# A minibinder against MutT

The target is the DNA mismatch repair protein MutT from Bacillota, possibly a single domain of it: MHMGYIEEIRSLTGSRPLILNSSAAIIKNKKDELLLVFRKDTNNWGLCGGYMELGETFEETMQREIREELHVASPCLKWCGIFSGAELYHEYPNGDQVYSVIALFEAEILEKDFKVDYEELSKFQYFPPNSLPAHMTQTTKLLLESYIP

The starting design is a 65-residue minibinder: METEESRLRAERYAKLFTIEELETRIASAERHLAQGILGADAERAVRQFIGELEAALAMVKRREQ

Backbone model:
């Protein structure tokens, strides 16, 4: 199995808090609805995104995460802002501790390249901006409140 | 300036989070401090965050009266 940077650095540092860089994307359809991803481990909805690997820019991280999660190559990205601080501290169930630094993007994804099918409604869903789910990750709540379309 | 920024963050948290979410985050941040692994600057930042969450919790509780 191929270990990524996060797994490797965690094996070297144990449970000590790390500062980790990540990217997240606001993805909207033609109806201006927001794509959210369901996280089974925390039982709530959040933005598409993930942690930076060695050598990546924030843009490259976002493109890789969209490709891996949604199977879409080369989305058009627009930079929205960067977020950090104590409010972005998180402890995972396994005891791993992280302070995230998050670059937020808007991402354009063409309907022909990605659609949510019936079997994936439990994993991905578009939500109207006035009907966002009550169970969102706290990080997603913070990022969306700061976003000004 | 620091006080104004802290107040604005507390107001934002009160807008975004429920009582239960605020209580959970306060408890998590307190456990983080209790580990005794942070340097002085990091402890100050986490204590400031806890204070902001506590202020937010008080705001939410007043609105529900």
């Amino acid at each position: 199995m191929h270990m990524g940077y996060i797994e490797e650095i965690r094996s070297l540092t144990g449970s000590r808090p790390l500062i980790l860089n990540s990217s997240a994307a606001i993805i909207k359809n033609k109806k201006d609805e927001l794509l959210l991803v369901f996280r089974k481990d925390t039982n709530n909805w959040g933005l598409c995104g993930g942690y930076m690997e060695l050598g990546e820019t924030f843009e490259e991280t976002m493109q890789r995460e969209i490709r891996e999660e949604l199977h879409v190559a080369s989305p058009c990205l627009k930079w929205c802002g960067i977020f950090s601080g104590a409010e972005l501290y998180h402890e995972y169930p396994n005891g791993d501790q992280v302070y995230s630094v998050i670059a937020l993007f808007e991402a354009e994804i063409l309907e022909k390249d990605f659609k949510v099918d019936y079997e994936e409604l439990s994993k991905f869903q578009y939500f109207p901006p006035n009907s966002l789910p009550a169970h969102m990750t706290q990080t997603t709540k913070l990022l969306l409140e700061s976003y000004i379309p | 300036m620091e006080t104004e920024e802290s107040r604005l963050r507390a107001e934002r948290y009160a807008k975004l989070f429920t009582i239960e979410e605020l209580e959970t985050r306060i408890a998590s941040a307190e456990r983080h401090l209790a580990q005794g692994i942070l340097g002085a600057d990091a402890e100050r930042a986490v204590r400031q965050f806890i204070g902001e969450l506590e202020a937010a919790l008080a705001m939410v509780k007043r609105r529900e009266q």

The binder's first helix and the following loop lie against a target helix bearing Gln138, Lys141, Leu142 and Glu145. Its second helix reaches from there to the target's strand residues Tyr89, Gln97 and Tyr99 and loop residue Pro17. Its third meets a target loop at Ala86 and Glu87.

All structures and outcomes here are computed predictions, not assay results. Each mutant is made from and compared with the reference, meaning the best design so far.

## Along the target helix

Binder Arg12 forms salt bridges with target Glu87 and Glu145, while binder Arg25 hydrogen-bonds to the target's Gln138 and Glu87 backbone. How does a mutant with p.Arg12Met and p.Arg25Asp fare?

It is predicted to fare worse. The binder adopts a different pose, with Met12 on target Phe38, Trp45 and Ser122, and Asp25 on target His135. Removing positive charges and adding a negative one near target Glu87 may disfavor the original placement.

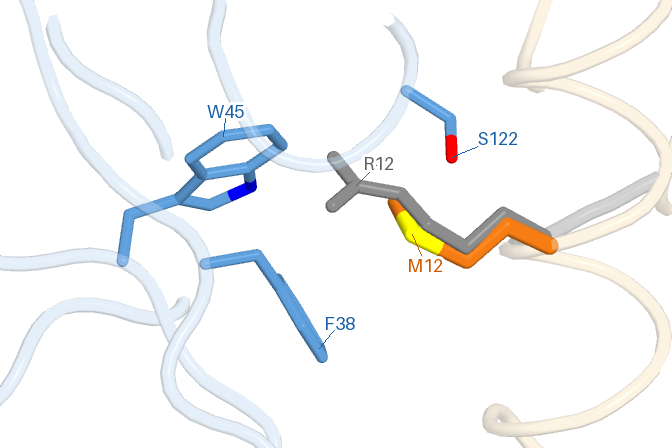
The p.Arg12Met site with target Phe38, Trp45 and Ser122, the old binder laid onto the new pose (old side chain gray, new orange, target blue). Dashes in these pictures mark polar contacts in a single prediction; the text counts only contacts that most of the models share.

Binder Lys15 only grazes target Glu145, whereas binder Phe17 rests against target Gln138, Lys141 and Leu142. What are p.Lys15His and p.Phe17Gln likely to do to binding?

They are predicted to diminish it. His15 stays marginal, Gln17 contacts only target Gln138, and binder Arg12 loses its bonds to target Glu145 and Ser146. A polar amide probably replaces the ring's broad nonpolar surface poorly, though the mutations are not separated.

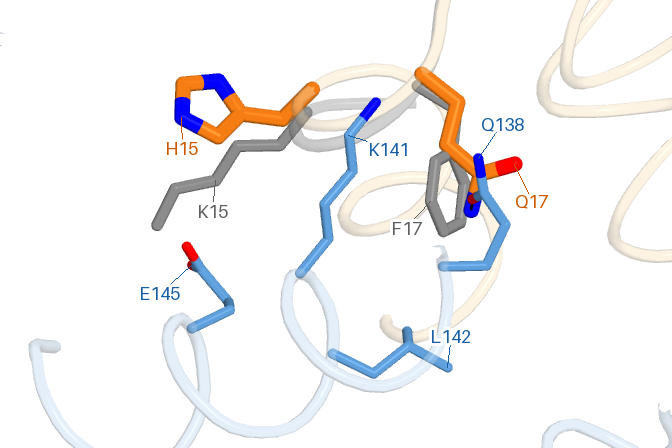
The p.Phe17Gln and p.Lys15His sites with target Gln138, Lys141, Leu142 and Glu145.

Binder Leu16 lies on target Leu142 and Glu145, beside the patch that Phe17 covers. Is exchanging them, through p.Leu16Phe and p.Phe17Leu, an upgrade?

No, it is a large predicted downgrade, and no reliable binding mode emerges. Composition is unchanged, which suggests that side-chain shape matters here as well as hydrophobicity.

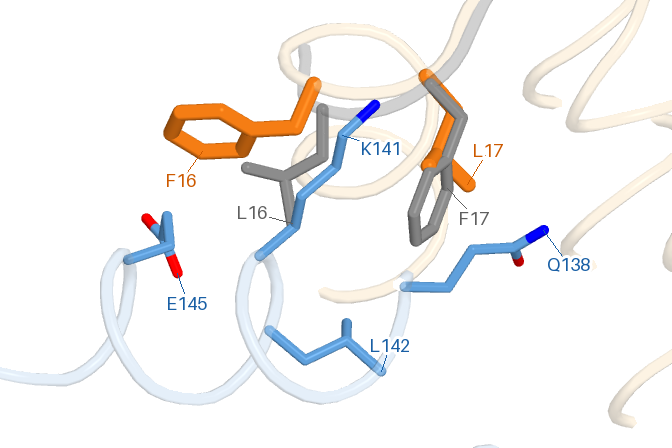
The p.Leu16Phe and p.Phe17Leu sites, laid onto the reference pose, with target Gln138, Lys141, Leu142 and Glu145.

## Across the helix, loops and strands

Binder His32 nestles among target Pro17, Tyr89 and Tyr99 and hydrogen-bonds to target Gln97 and Tyr99; binder Lys15 is peripheral. Would p.Lys15Ile with p.His32Leu be a step backward?

Yes, predicted binding worsens sharply, and the binder cannot be placed with confidence. Leucine has neither histidine's flat ring nor its hydrogen-bonding nitrogens, a plausible cause, although Ile15 may contribute.

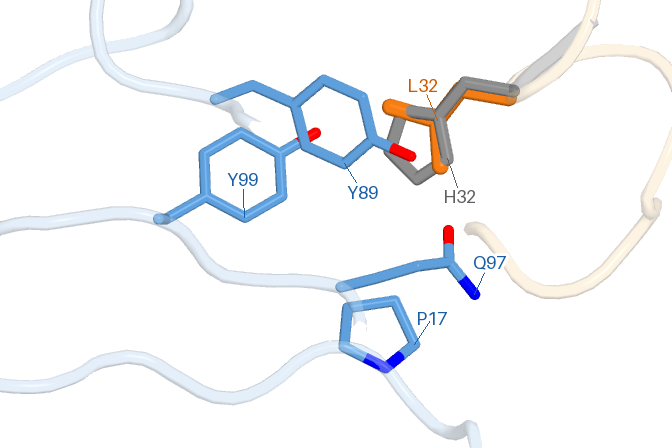
The p.His32Leu site, laid onto the reference pose, with target Pro17, Tyr89, Gln97 and Tyr99.

Binder Ala45 brushes target Ala86, and binder Phe17 covers the target helix. Would discarding a mutant with p.Phe17Val and p.Ala45Val mean missing a better binder?

No, computed binding declines steeply, leaving no dependable contacts to inspect. Valine may be too short to replace the ring at 17, or too bulky at 45.

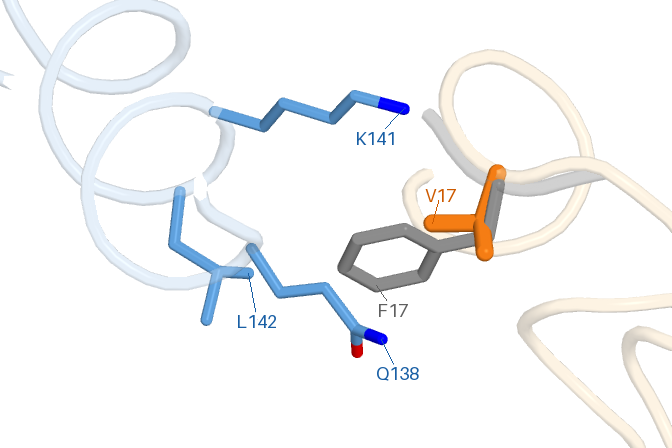
The p.Phe17Val site, laid onto the reference pose, with target Gln138, Lys141 and Leu142.

Binder Tyr13 hydrogen-bonds to target Glu87 and leans on target Leu142, while binder Phe49 covers target Ala86 and Glu87. How does p.Tyr13Lys with p.Phe49Arg fare?

It fares far worse in the prediction, with no convincing pose. Positive charges might seem suited to target Glu87, but they apparently cannot make up for the lost nonpolar packing.

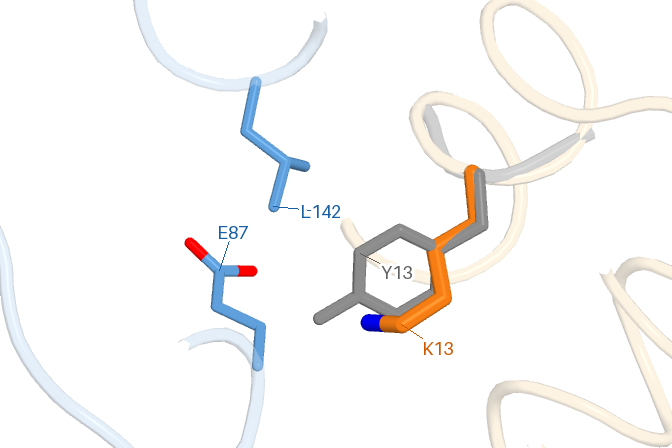
The p.Tyr13Lys site, laid onto the reference pose, with target Glu87 and Leu142.

Binder Arg25 links the target's Gln138 and Glu87 backbone, and binder Phe49 sits on the Ala86–Glu87 loop of the target. What are p.Arg25Lys and p.Phe49Leu likely to do to binding?

They are predicted to enhance it, and both enter the reference. Lys25 keeps the contacts with target Gln138 but lacks the backbone bond, while Leu49 covers the same loop residues. Charge and hydrophobic character survive, but the contacts do not explain the gain.

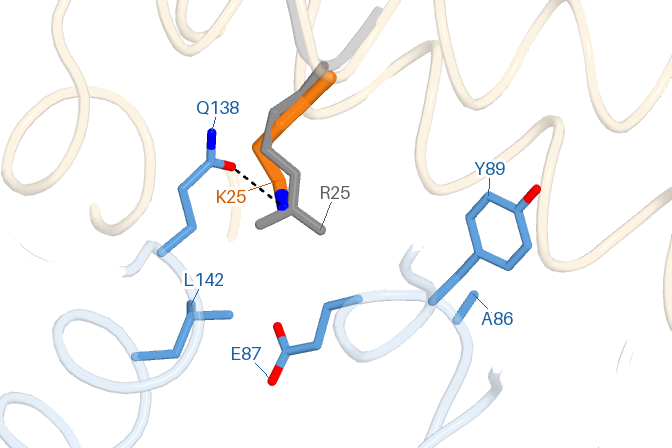
The p.Arg25Lys site with target Ala86, Glu87, Tyr89, Gln138 and Leu142.

## Around the target's charged residues

Binder Gln35 hydrogen-bonds to target Gln97, and binder Leu38 skims target Tyr99. Is p.Gln35Lys with p.Leu38Met an upgrade?

No, it is a predicted downgrade. Lys35 trades the hydrogen bond for a salt bridge to target Glu91, Met38 makes no lasting contact, and binder Leu16 loses packing it had against target Lys141. An exposed salt bridge may be worth less than what is surrendered.

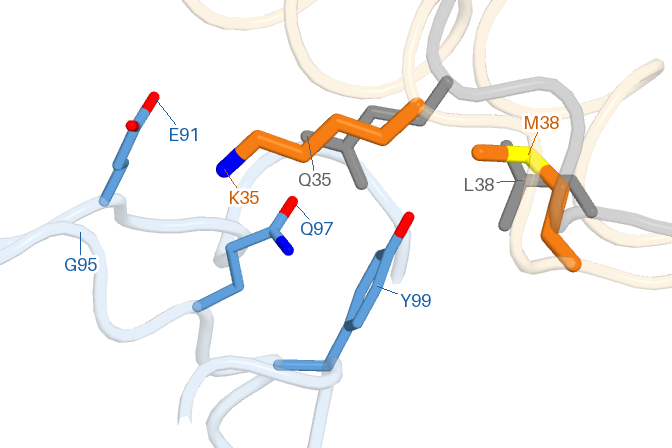
The p.Gln35Lys and p.Leu38Met sites with target Glu91, Gly95, Gln97 and Tyr99.

Binder Glu21 forms a salt bridge with target Lys141, while binder Lys15 has no stable partner in this reference. Would p.Lys15Asn with p.Glu21Tyr be a step backward?

Yes, modelled binding worsens greatly, and the pose becomes uncertain. Replacing a complementary charge with a bulky neutral ring is the likelier cause, though Asn15 cannot be excluded.

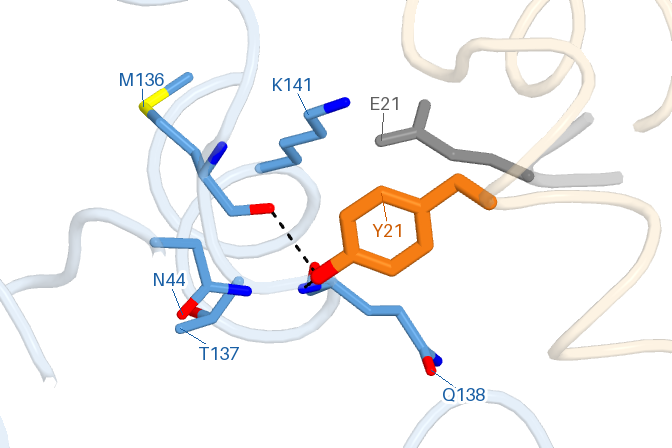
The p.Glu21Tyr site with target Asn44, Met136, Thr137, Gln138 and Lys141.

Binder Arg12 now pairs with the target's Glu87, rests on its Glu145, and hydrogen-bonds to its Ser146 and Leu142 backbone. Binder Ala29 makes no persistent contact. Would discarding p.Arg12Met with p.Ala29Leu mean missing a better binder?

Yes, this mutant is predicted to bind better and becomes the reference. Met12 retains only the packing on target Glu145, while Leu29 reaches target Tyr89. Binder Lys25 leaves target Gln138 for the backbones of target Glu87 and Tyr89, binder Glu21 settles against that glutamine, and binder Leu16 stops packing against target Lys141.

New nonpolar contact and backbone bonds may outweigh the arginine's lost interactions, but neither mutation can be credited alone. Since methionine is tolerated here, its earlier partner Asp25 looks the more suspect in that setback.

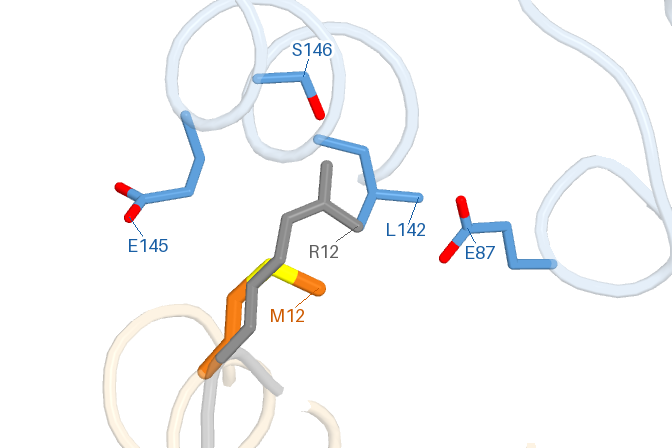
The p.Arg12Met site with target Glu87, Leu142, Glu145 and Ser146.

## The binder's second and third helices

Neither Glu30 nor Arg62 of the binder consistently touches the target. How does p.Glu30Gln with p.Arg62Ala fare?

It is predicted to fare about equally, so the reference stands. Neither replacement engages the target, and these charges probably lie too far away to matter much.

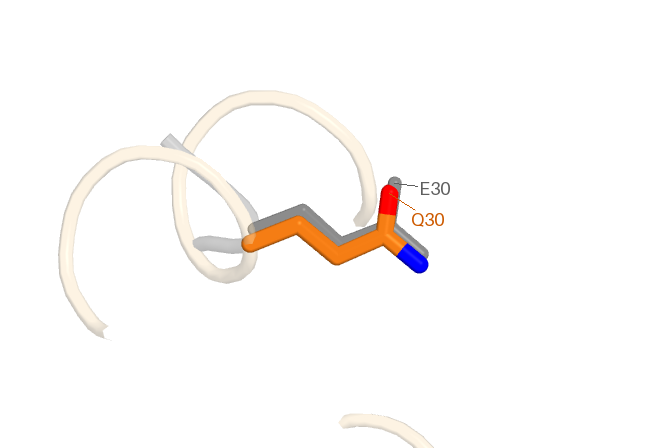
The p.Glu30Gln site, with no target residue near enough to draw.

Binder Ser28 hydrogen-bonds to target Glu91, while binder Arg62 lies off the interface. What are p.Ser28Ala and p.Arg62Ala likely to do to binding?

Next to nothing is predicted, and neither is kept. Ala28 loses the bond and merely brushes target Tyr89 and Glu91. That bond may be worth little because water can replace it.

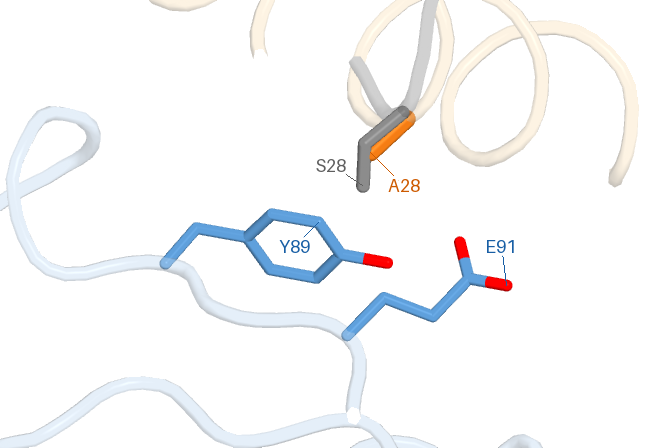
The p.Ser28Ala site with target Tyr89 and Glu91.

Binder Ile37 rests on target Pro17, and binder Thr24 has no regular target partner. Is p.Thr24Gln with p.Ile37Val an upgrade?

No, it is a sideways move in predicted binding and is not adopted. Gln24 finds no partner, and binder Glu21 slips off target Gln138. Val37 still reaches target Pro17, so a smaller branched side chain seems sufficient.

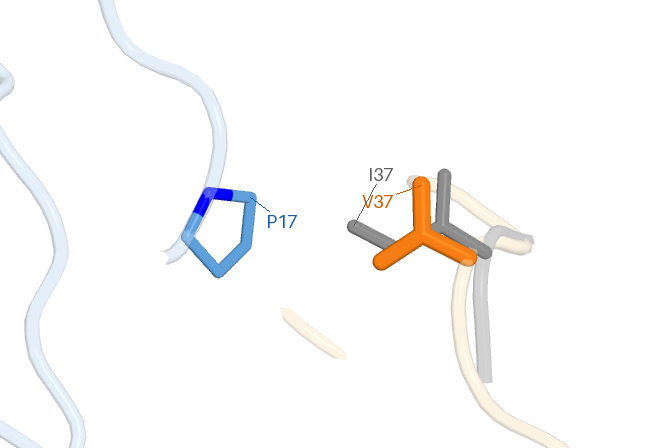
The p.Ile37Val site with target Pro17.

Binder Met59 makes no sustained target contact, while binder Ser28 still bonds to target Glu91. Would p.Ser28Ala with p.Met59Ile be a step backward?

No, computed binding more or less stands still, and the reference stays. Ile59 remains uninvolved, and Ala28 again makes only glancing contact. Binder Leu16 gains packing on target Lys141 as binder Lys25 loses its bond to the target's Tyr89 backbone. The serine hydroxyl again appears dispensable.

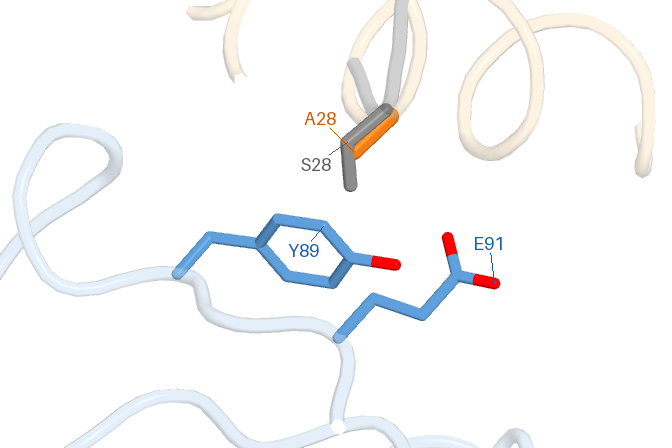
The p.Ser28Ala site in this mutant, with target Tyr89 and Glu91.

## In and beside the binder's loops

Binder Leu16 lies against target Leu142 and Glu145, with a backbone hydrogen bond to target Lys141. Binder Leu38 just reaches target Tyr99. Would discarding p.Leu16Trp with p.Leu38Phe mean missing a better binder?

No, predicted binding declines sharply. Trp16 spreads over target Met136, Lys141 and Glu145 and hydrogen-bonds to the last, but leaves target Leu142. Phe38 stays marginal, and binder Glu21 loses its packing on target Gln138. The large indole may fit poorly despite its new contacts, though Phe38 could share the blame.

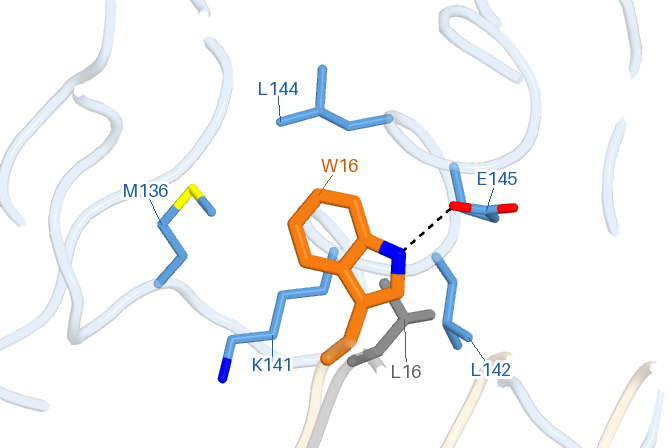
The p.Leu16Trp site with target Met136, Lys141, Leu142, Leu144 and Glu145.

Binder Phe17 still spans target Gln138, Lys141 and Leu142, and binder Leu38 still skims target Tyr99. How does p.Phe17Met with p.Leu38Phe fare?

It is predicted to fare far worse. Met17 scarcely reaches target Gln138, and Phe38 only grazes target Tyr99. Binder Glu21 loses target Gln138, and binder Lys25 loses the target's Glu87 backbone. A flexible chain probably cannot fill the ring's place, in keeping with the other replacements at 17, but Phe38 again clouds the attribution.

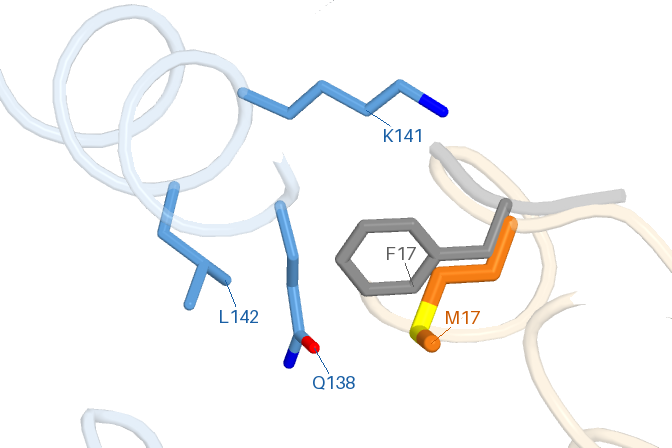
The p.Phe17Met site with target Gln138, Lys141 and Leu142.

## The whole interface

The best design carries p.Arg12Met, p.Arg25Lys, p.Ala29Leu and p.Phe49Leu. It is predicted to bind far better than the starting design, with a confidently modelled interface.

Its sequence is: METEESRLRAEMYAKLFTIEELETKIASLERHLAQGILGADAERAVRQLIGELEAALAMVKRREQ

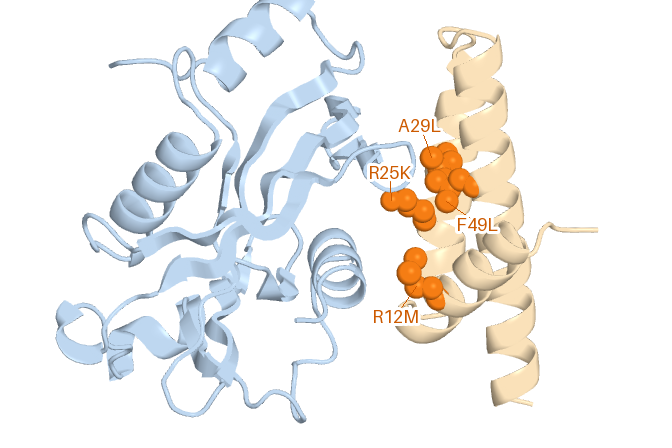
The final complex, with the target pale blue, the binder pale orange and the side chains that differ from the start as orange spheres.

Because the mutations come in pairs, preferences at single positions are inferences. Against the target helix, the predictions favor closely fitted binder side chains: Tyr13, Leu16 and Phe17 around target Leu142, with acidic Glu21 opposite target Lys141. Methionine suffices at binder position 12. At the target's Glu87 loop, they favor a positive side chain at binder position 25 and a nonpolar one at 49, with lysine and leucine the best pair tried.

Over the target strands, they favor binder Leu29 on target Tyr89, binder His32 for both packing and hydrogen bonding, and binder Gln35 beside target Gln97. Isoleucine or valine at 37 can cover target Pro17. The final model also has salt bridges from binder Lys15 to target Glu145 and from binder Arg31 to target Glu91, whose separate worth is unknown. Binder positions 24, 28, 30, 59 and 62 tolerate the changes tried.

The predictions argue against reshaping binder positions 16 and 17, charging 13 and 49, placing an acid at 25, or removing the polar groups at 21 and 32. Replacing binder Leu38 also warrants caution.